# Minibinder interactions at the metal site of a copper chaperone

A metal-binding site offers a protein partner little hydrophobic surface to bury. In this copper chaperone from Pseudomonadota, a pair of cysteines lay among histidine, threonines and backbone polar groups, so a binder had to fit closely while compensating for the hydrogen bonds to water that it displaced.

Target sequence: MYDFQVNDMTCGHCVATVEKAVKGVDPSAKVAIDLGSHAVKIESDKPAASFAKAIVDVGYTGELRG

Starting minibinder, 91 residues: SPLEDKYYKKIAEKYANGKILEGVKLAEELYKKTKDPGLKKELKIMKKDAKNHIKVVKKMSPEQRRRAHRNFAKDYAEFSPEFKGLEKYLQ

The predicted pose of the binder on its target:
């Protein structure tokens, strides 16, 4: 499970953008996003770097946390 | 409608330029003119999102803030039921 911090998500529609980006990397990924904490949790066999890039590509900043 | 389309384009422009509360005010004006129940529901969401957005961008650099404002407008244009279909006009 990957845990990204995406502090520049500011609204529910912004959450939808990030979710779509994650699903673009791995359509079978399980994604949980908490706007209050800015946490994006991803269960996937794809590399964390692929998700980090996808988040950046849609205009957000994502820091992988442990 | 042409009236609603004109308002939503203006709202998205206000959002993209960081004039978040001005965008909400335009949505309130549109609701007074139309009494659209969908807009009534969306307006509650818009007010909550506006407060959160303003709070979050306070700690950003000027460049990060401009990006966040454009993202806010773009994501509304793509995913808000009332704004849907307007993302092409934000380029």
């Amino acid at each position: 499970m990957y845990d990204f911090q995406v502090n520049d998500m500011t609204c529910g529609h912004c959450v939808a953008t990030v979710e779509k980006a994650v699903k673009g990397v791995d359509p079978s990924a399980k994604v949980a996003i908490d706007l209050g904490s800015h946490a994006v949790k991803i269960e996937s066999d794809k590399p964390a770097a692929s998700f980090a890039k996808a988040i950046v590509d849609v205009g957000y900043t994502g820091e992988l946390r442990g | 409608s042409p009236l609603e389309d004109k308002y939503y384009k203006k709202i998205a422009e206000k959002y993209a330029n960081g004039k978040i509360l001005e965008g909400v005010k335009l949505a309130e004006e549109l609701y007074k003119k139309t009494k659209d129940p969908g807009l009534k529901k969306e307006l509650k969401i818009m007010k909550k999102d506006a407060k959160n957005h303003i709070k979050v961008v306070k700690k950003m650099s000027p460049e990060q803030r401009r990006r966040a404002h454009r993202n806010f407008a773009k994501d509304y244009a793509e995913f808000s039921p009332e704004f849907k279909g307007l993302e092409k006009y934000l380029q």

All structures were computer models, and effects on binding were predicted by evaluating them rather than measured. Each candidate was made from the template, meaning the best design up to that point. The starting design had no reliable placement on the target, so its contacts could not be assigned.

## The target-facing sides of helices 3 and 4

Asp49→Glu lengthened an acidic side chain on binder helix 3 by one methylene. Predicted affinity decreased. This candidate could not be placed reliably either, leaving no contacts to explain the difference.

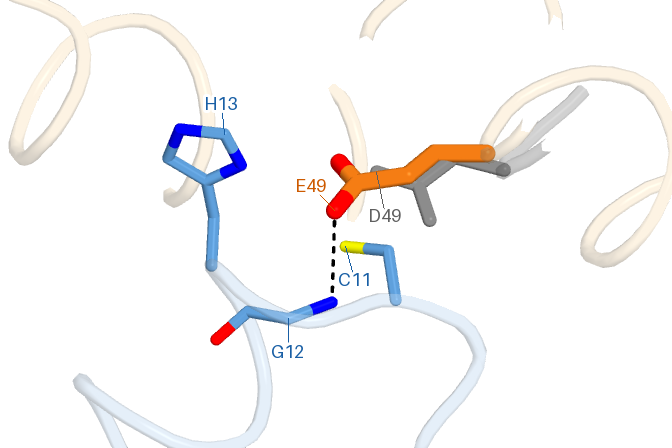
Binder Asp49→Glu, with the old side chain in gray, the new one in orange, and target Cys11, Gly12 and His13 in blue. These views use one predicted model apiece and draw its polar contacts as dashes; the text counts only contacts that most of the models share.

Phe79→Asn exchanged an aromatic ring on helix 4 for a small amide. The mutation brought a predicted gain and entered the template. Asn79 lay against target His13 and Ala16 and hydrogen-bonded to Thr17, Lys20 and the His13 backbone. An amide can both donate and accept hydrogen bonds, which probably suited this polar patch better than a phenyl ring did.

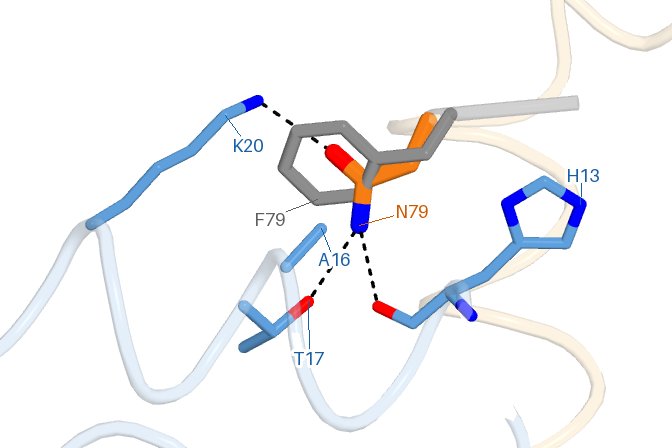
Binder Phe79→Asn beside target His13, Ala16, Thr17 and Lys20.

## Around the target's cysteines and His13

Ser80→Tyr enlarged a binder loop residue that rested against target His13. A large predicted loss followed, and the binder no longer had a well-defined position. The space beside the histidine may have been too tight for a ring.

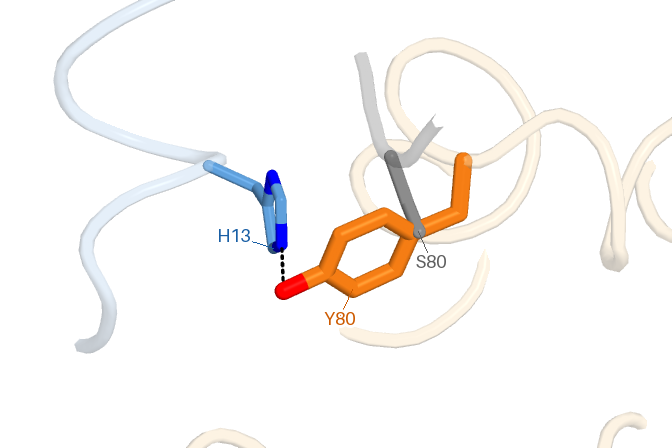
Binder Ser80→Tyr beside target His13.

Phe72→Leu put an aliphatic side chain where helix 4 touched target Cys11. Predicted affinity was essentially unchanged, and the template kept Phe72. Leucine also reached Cys11, suggesting that this contact did not require an aromatic group.

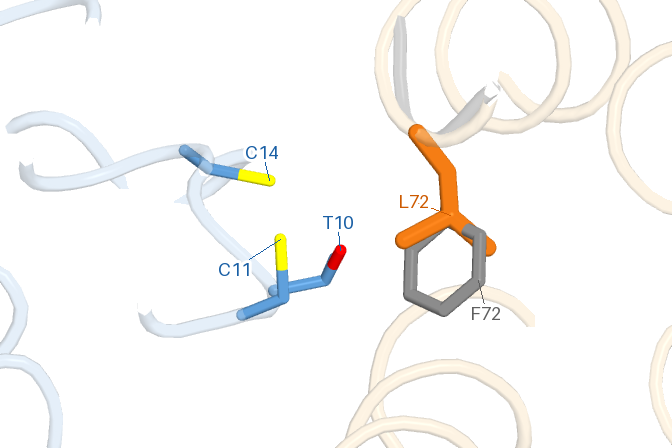
Binder Phe72→Leu with target Thr10, Cys11 and Cys14.

Asp49→His replaced a carboxylate that, in the template, lay against target Cys11. It was predicted to impair binding severely, and no dependable complex emerged. Together with the glutamate result, this suggested that position 49 tolerated extra bulk poorly.

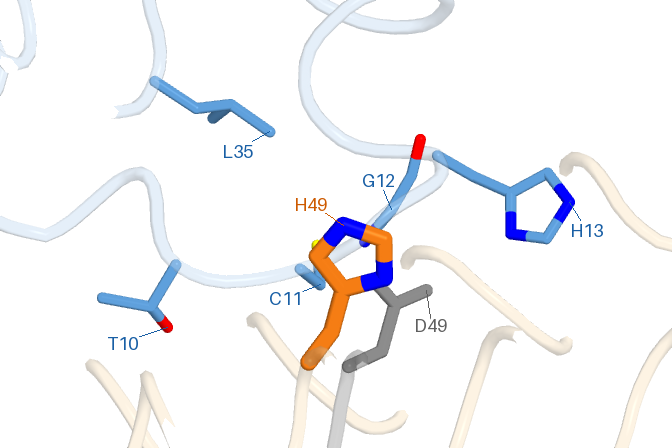
Binder Asp49→His with target Thr10, Cys11, Gly12, His13 and Leu35.

## From target Thr10 to Tyr60

Asn52→Lys and Ser80→Thr were made together. Binder Asn52 had hydrogen-bonded to the backbone of target Thr10, while Ser80 had touched target His13. Predicted affinity fell sharply, and the binding geometry became uncertain. Either the missing amide or the added methyl group could have been responsible.

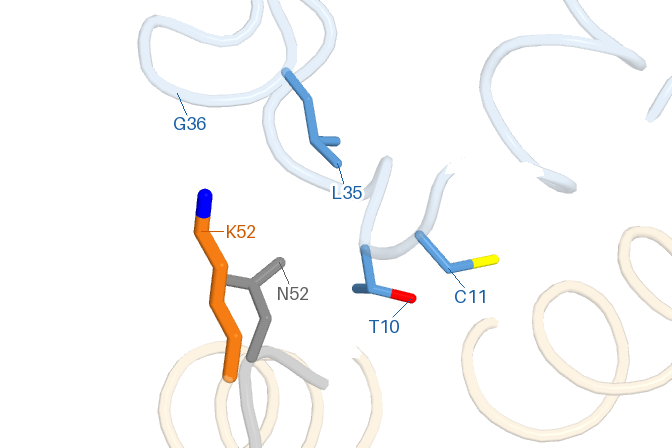
Binder Asn52→Lys, overlaid on the earlier design's pose, with target Thr10, Cys11, Leu35 and Gly36.

Val56→Thr was paired with Asp75→Met. The valine had contacted target Thr10; the aspartate had lain against target His13, Cys14 and Thr17 and hydrogen-bonded to Thr17 and Tyr60. The result was a predicted loss. One mutation added polarity and the other removed charge, but without a trustworthy pose neither could be singled out.

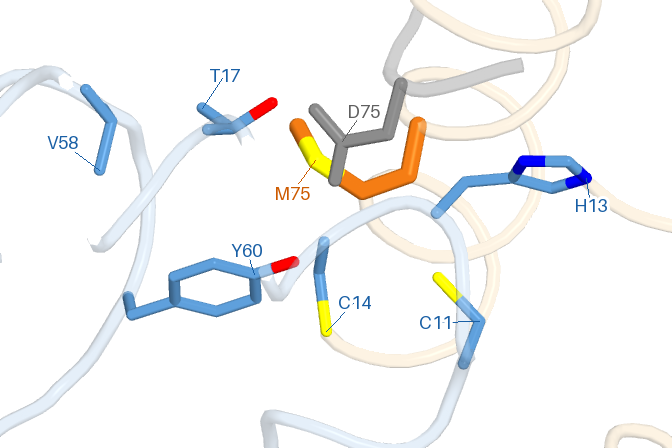
Binder Asp75→Met with target Cys11, His13, Cys14, Thr17, Val58 and Tyr60.

## The surroundings of target His13 and Cys14

Glu42→Thr shortened a helix 3 side chain that hydrogen-bonded to target His13. The predicted loss was large, and the binder's placement was unresolved. Threonine has neither glutamate's reach nor its charge, and probably could not maintain that bond.

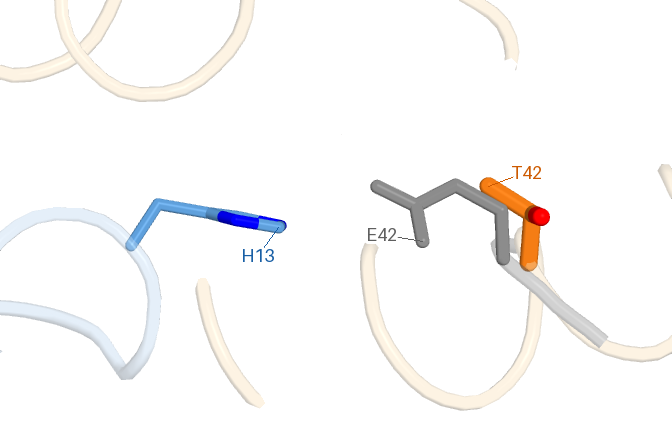
Binder Glu42→Thr beside target His13.

Ser80→Lys introduced a long, positively charged side chain at the loop's contact with target His13. Predicted affinity decreased steeply, with no credible docking arrangement. Lysine and tyrosine differ chemically but both far exceed serine in size, pointing to limited room here.

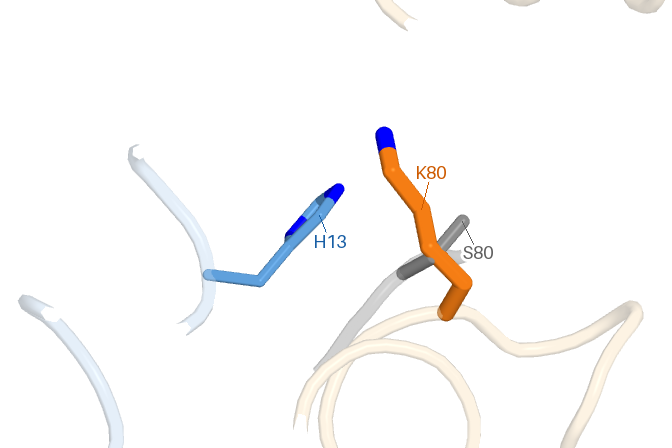
Binder Ser80→Lys beside target His13.

Phe72→Ile replaced the ring touching target Cys11 with a β-branched side chain. It was predicted to improve binding, and the template now carried Ile72 alongside Asn79. Isoleucine contacted both Cys11 and Cys14 of the target. Since the equally sized leucine had reached only Cys11, the position of the branch probably made the difference.

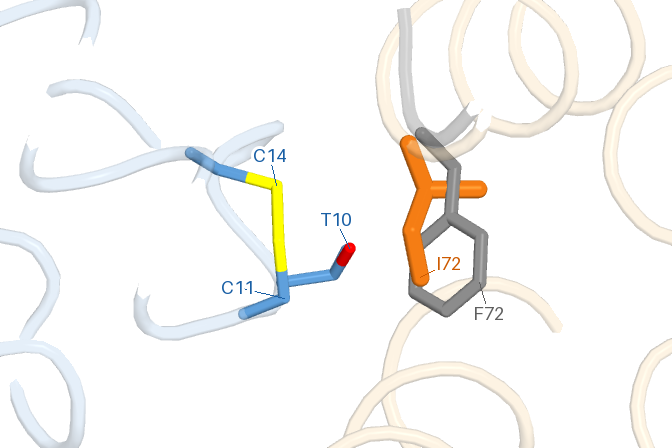
Binder Phe72→Ile with target Thr10, Cys11 and Cys14.

## Helix 4 opposite target Thr17

Asn79→Gly removed the side chain that engaged target His13, Ala16, Thr17 and Lys20. This produced a large predicted loss, and the complex could no longer be modelled with confidence. The missing hydrogen bonds were a likely cause, though glycine may also have loosened the helix.

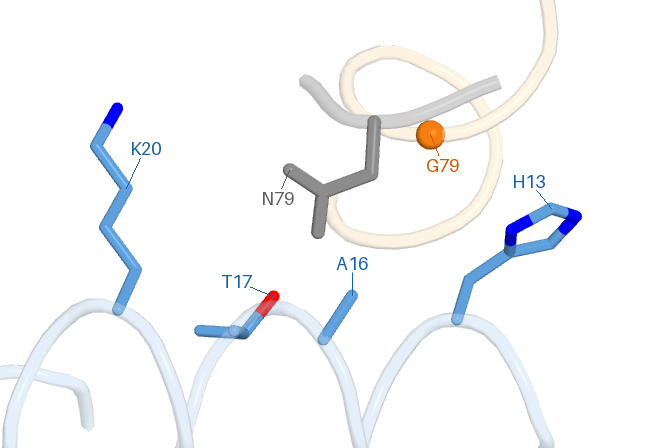
Binder Asn79→Gly with target His13, Ala16, Thr17 and Lys20.

Ile45→Lys was combined with Asp75→Ala. Binder Ile45 had only grazed target His13, whereas Asp75 had contacted His13, Cys14 and Thr17, with hydrogen bonds to Thr17 and Tyr60. Predicted affinity increased greatly, and both mutations joined the template. Lys45 made no persistent target contact. Ala75 stayed against His13 and Cys14, and binder Glu78 gained a hydrogen bond to Thr17. Alanine may have avoided the cost of stripping water from a carboxylate, but the contributions of the two mutations were not separated.

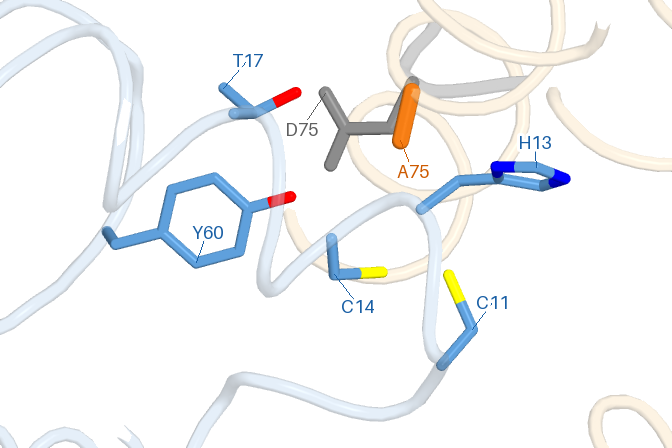
Binder Asp75→Ala with target Cys11, His13, Cys14, Thr17 and Tyr60.

Ala75→Glu put an acid in place of the methyl group touching target His13 and Cys14. The candidate showed a large predicted loss. Glu75 contacted target Cys11, His13, Cys14 and Thr17 and hydrogen-bonded to Thr17 and Tyr60, while binder Val56 reached target His38. However, binder Ile72 lost Cys14, Glu78 lost its bond to Thr17, and Asn79 lost its bond to the His13 backbone. The larger, charged residue apparently made its contacts at its neighbours' expense.

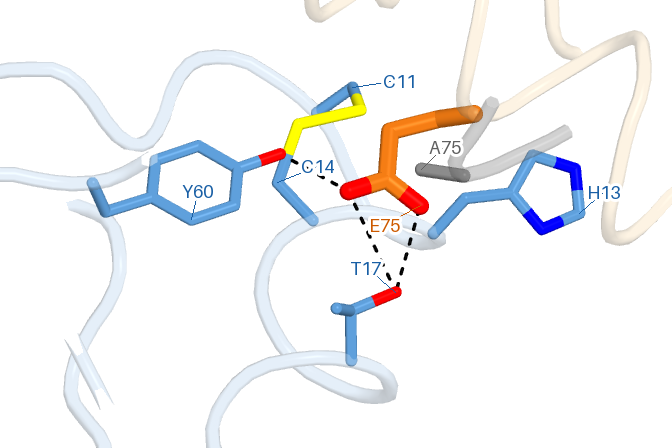
Binder Ala75→Glu with target Cys11, His13, Cys14, Thr17 and Tyr60.

## The backbone of target Thr10

Asn52→Asp converted the amide bonded to the target's Thr10 backbone into a similarly shaped carboxylate. It was predicted to impair binding strongly. Asp52 made only marginal contact with Thr10, suggesting that the bond needed a hydrogen donor, which a carboxylate lacks.

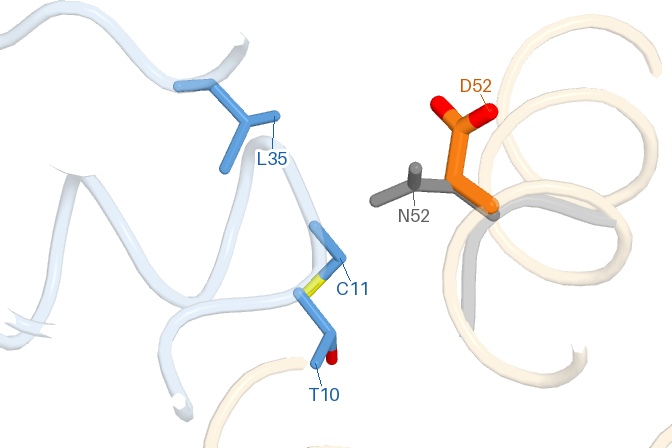
Binder Asn52→Asp with target Thr10, Cys11 and Leu35.

Asn52→Ser offered the same stretch of backbone a hydroxyl on a shorter side chain. Predicted affinity decreased, though less than with aspartate. Serine kept the hydrogen bond, consistent with the need for a donor; the contacts did not explain why it still fell short of asparagine.

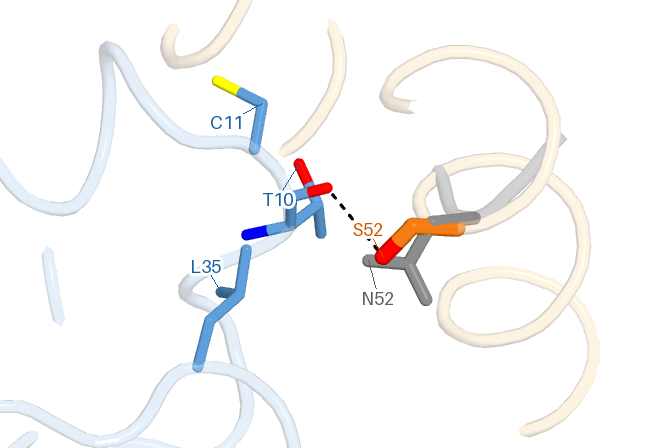
Binder Asn52→Ser with target Thr10, Cys11 and Leu35.

## The target helix and adjoining cysteine loop

Asn79→Ser shortened the residue spanning target His13, Ala16, Thr17 and Lys20. A predicted loss resulted. Ser79 retained only the packing against His13 and was probably too short to reproduce asparagine's hydrogen bonds.

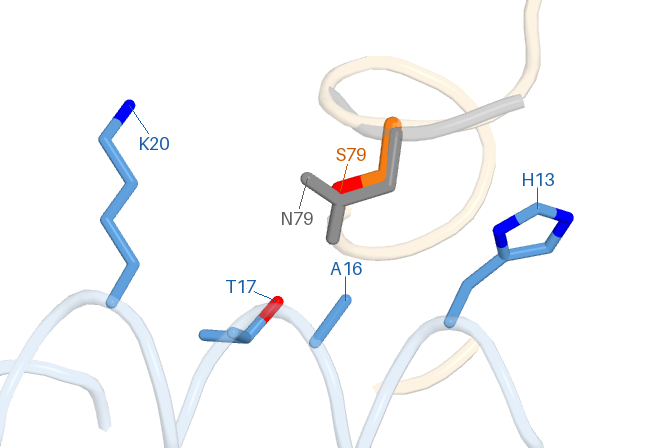
Binder Asn79→Ser with target His13, Ala16, Thr17 and Lys20.

Tyr76→Trp and Glu78→Gln changed helix 4 together. The tyrosine had lain against target Cys11 and His13, and the glutamate had hydrogen-bonded to Thr17. Predicted affinity dropped substantially. Trp76 kept only His13, and Gln78 merely brushed Thr17 and Lys20. Binder Asp49 gained a hydrogen bond to target His13, while Ser80 lost contact with it. The larger ring, the lost charge or both may have disturbed the fit.

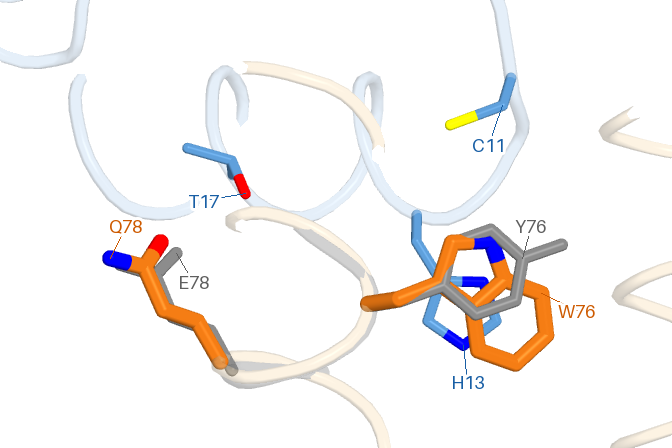
Binder Tyr76→Trp and Glu78→Gln with target Cys11, His13 and Thr17.

Gly38→Lys, at a helix 3 position without lasting target contact, accompanied Asn52→Asp, at the bond to the target's Thr10 backbone. The pair gave a large predicted loss. Lys38 found no stable partner on the target, Asp52 scarcely reached Thr10, and binder Asp49 lost its hydrogen bond to the backbone of target Gly12. Asp52 alone had already caused a large predicted loss, so it probably sufficed to explain this one.

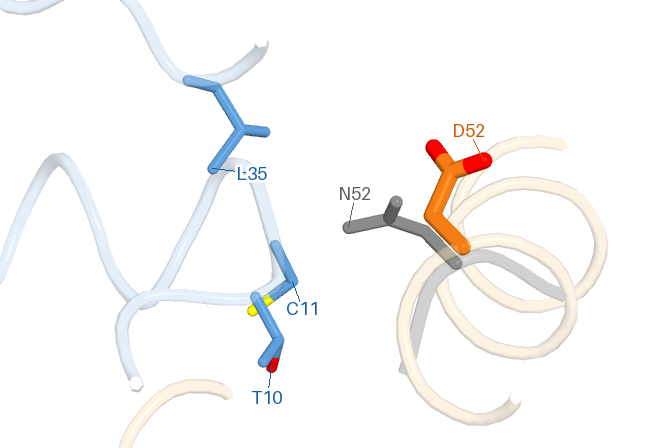
Binder Asn52→Asp beside target Thr10, Cys11 and Leu35.

## The whole interface

The highest-ranked design carried Ile45→Lys, Phe72→Ile, Asp75→Ala and Phe79→Asn. It had a confidently modelled interface and a large predicted gain over the start.

Final sequence: SPLEDKYYKKIAEKYANGKILEGVKLAEELYKKTKDPGLKKELKKMKKDAKNHIKVVKKMSPEQRRRAHRNIAKAYAENSPEFKGLEKYLQ

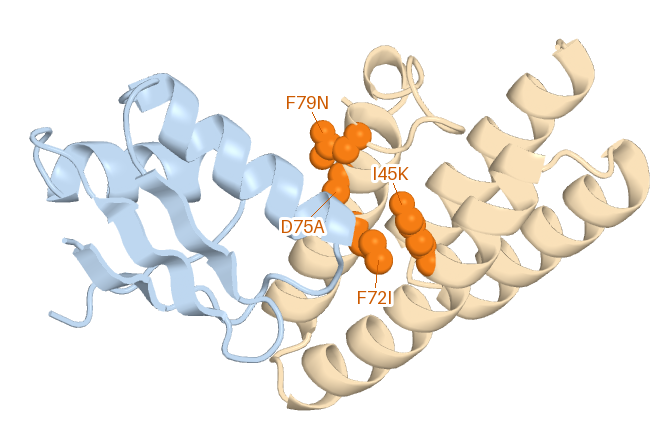
The final complex, with the target in pale blue, the binder in pale orange and side chains that differ from the start as orange spheres.

The predictions favored compact nonpolar side chains at the target's cysteines, surrounded by well-placed polar groups. On binder helix 4, β-branched Ile72 covered both cysteines, small Ala75 fitted against His13 and Cys14, and Tyr76 lay across Cys11 and His13. The Asn79 amide bonded to Thr17, Lys20 and the His13 backbone, with Glu78 also engaging Thr17.

On helix 3, the favored residues were a long acid at 42 for target His13, a short acid at 49 by Cys11 and Gly12, and an amide at 52 for the Thr10 backbone. Binder His53 and Val56 met target Thr10, Met60 met Asp8, and Asn71 met Gly59 and Tyr60, although none of these binder residues was varied alone.

The predictions disfavored larger side chains at binder positions 49 and 80, shorter ones at 42, 52 and 79, phenylalanine at 79, aspartate at 52 and glutamate at 75. At position 75 especially, a small residue that preserved its neighbours' interactions was preferred to one that made more contacts of its own.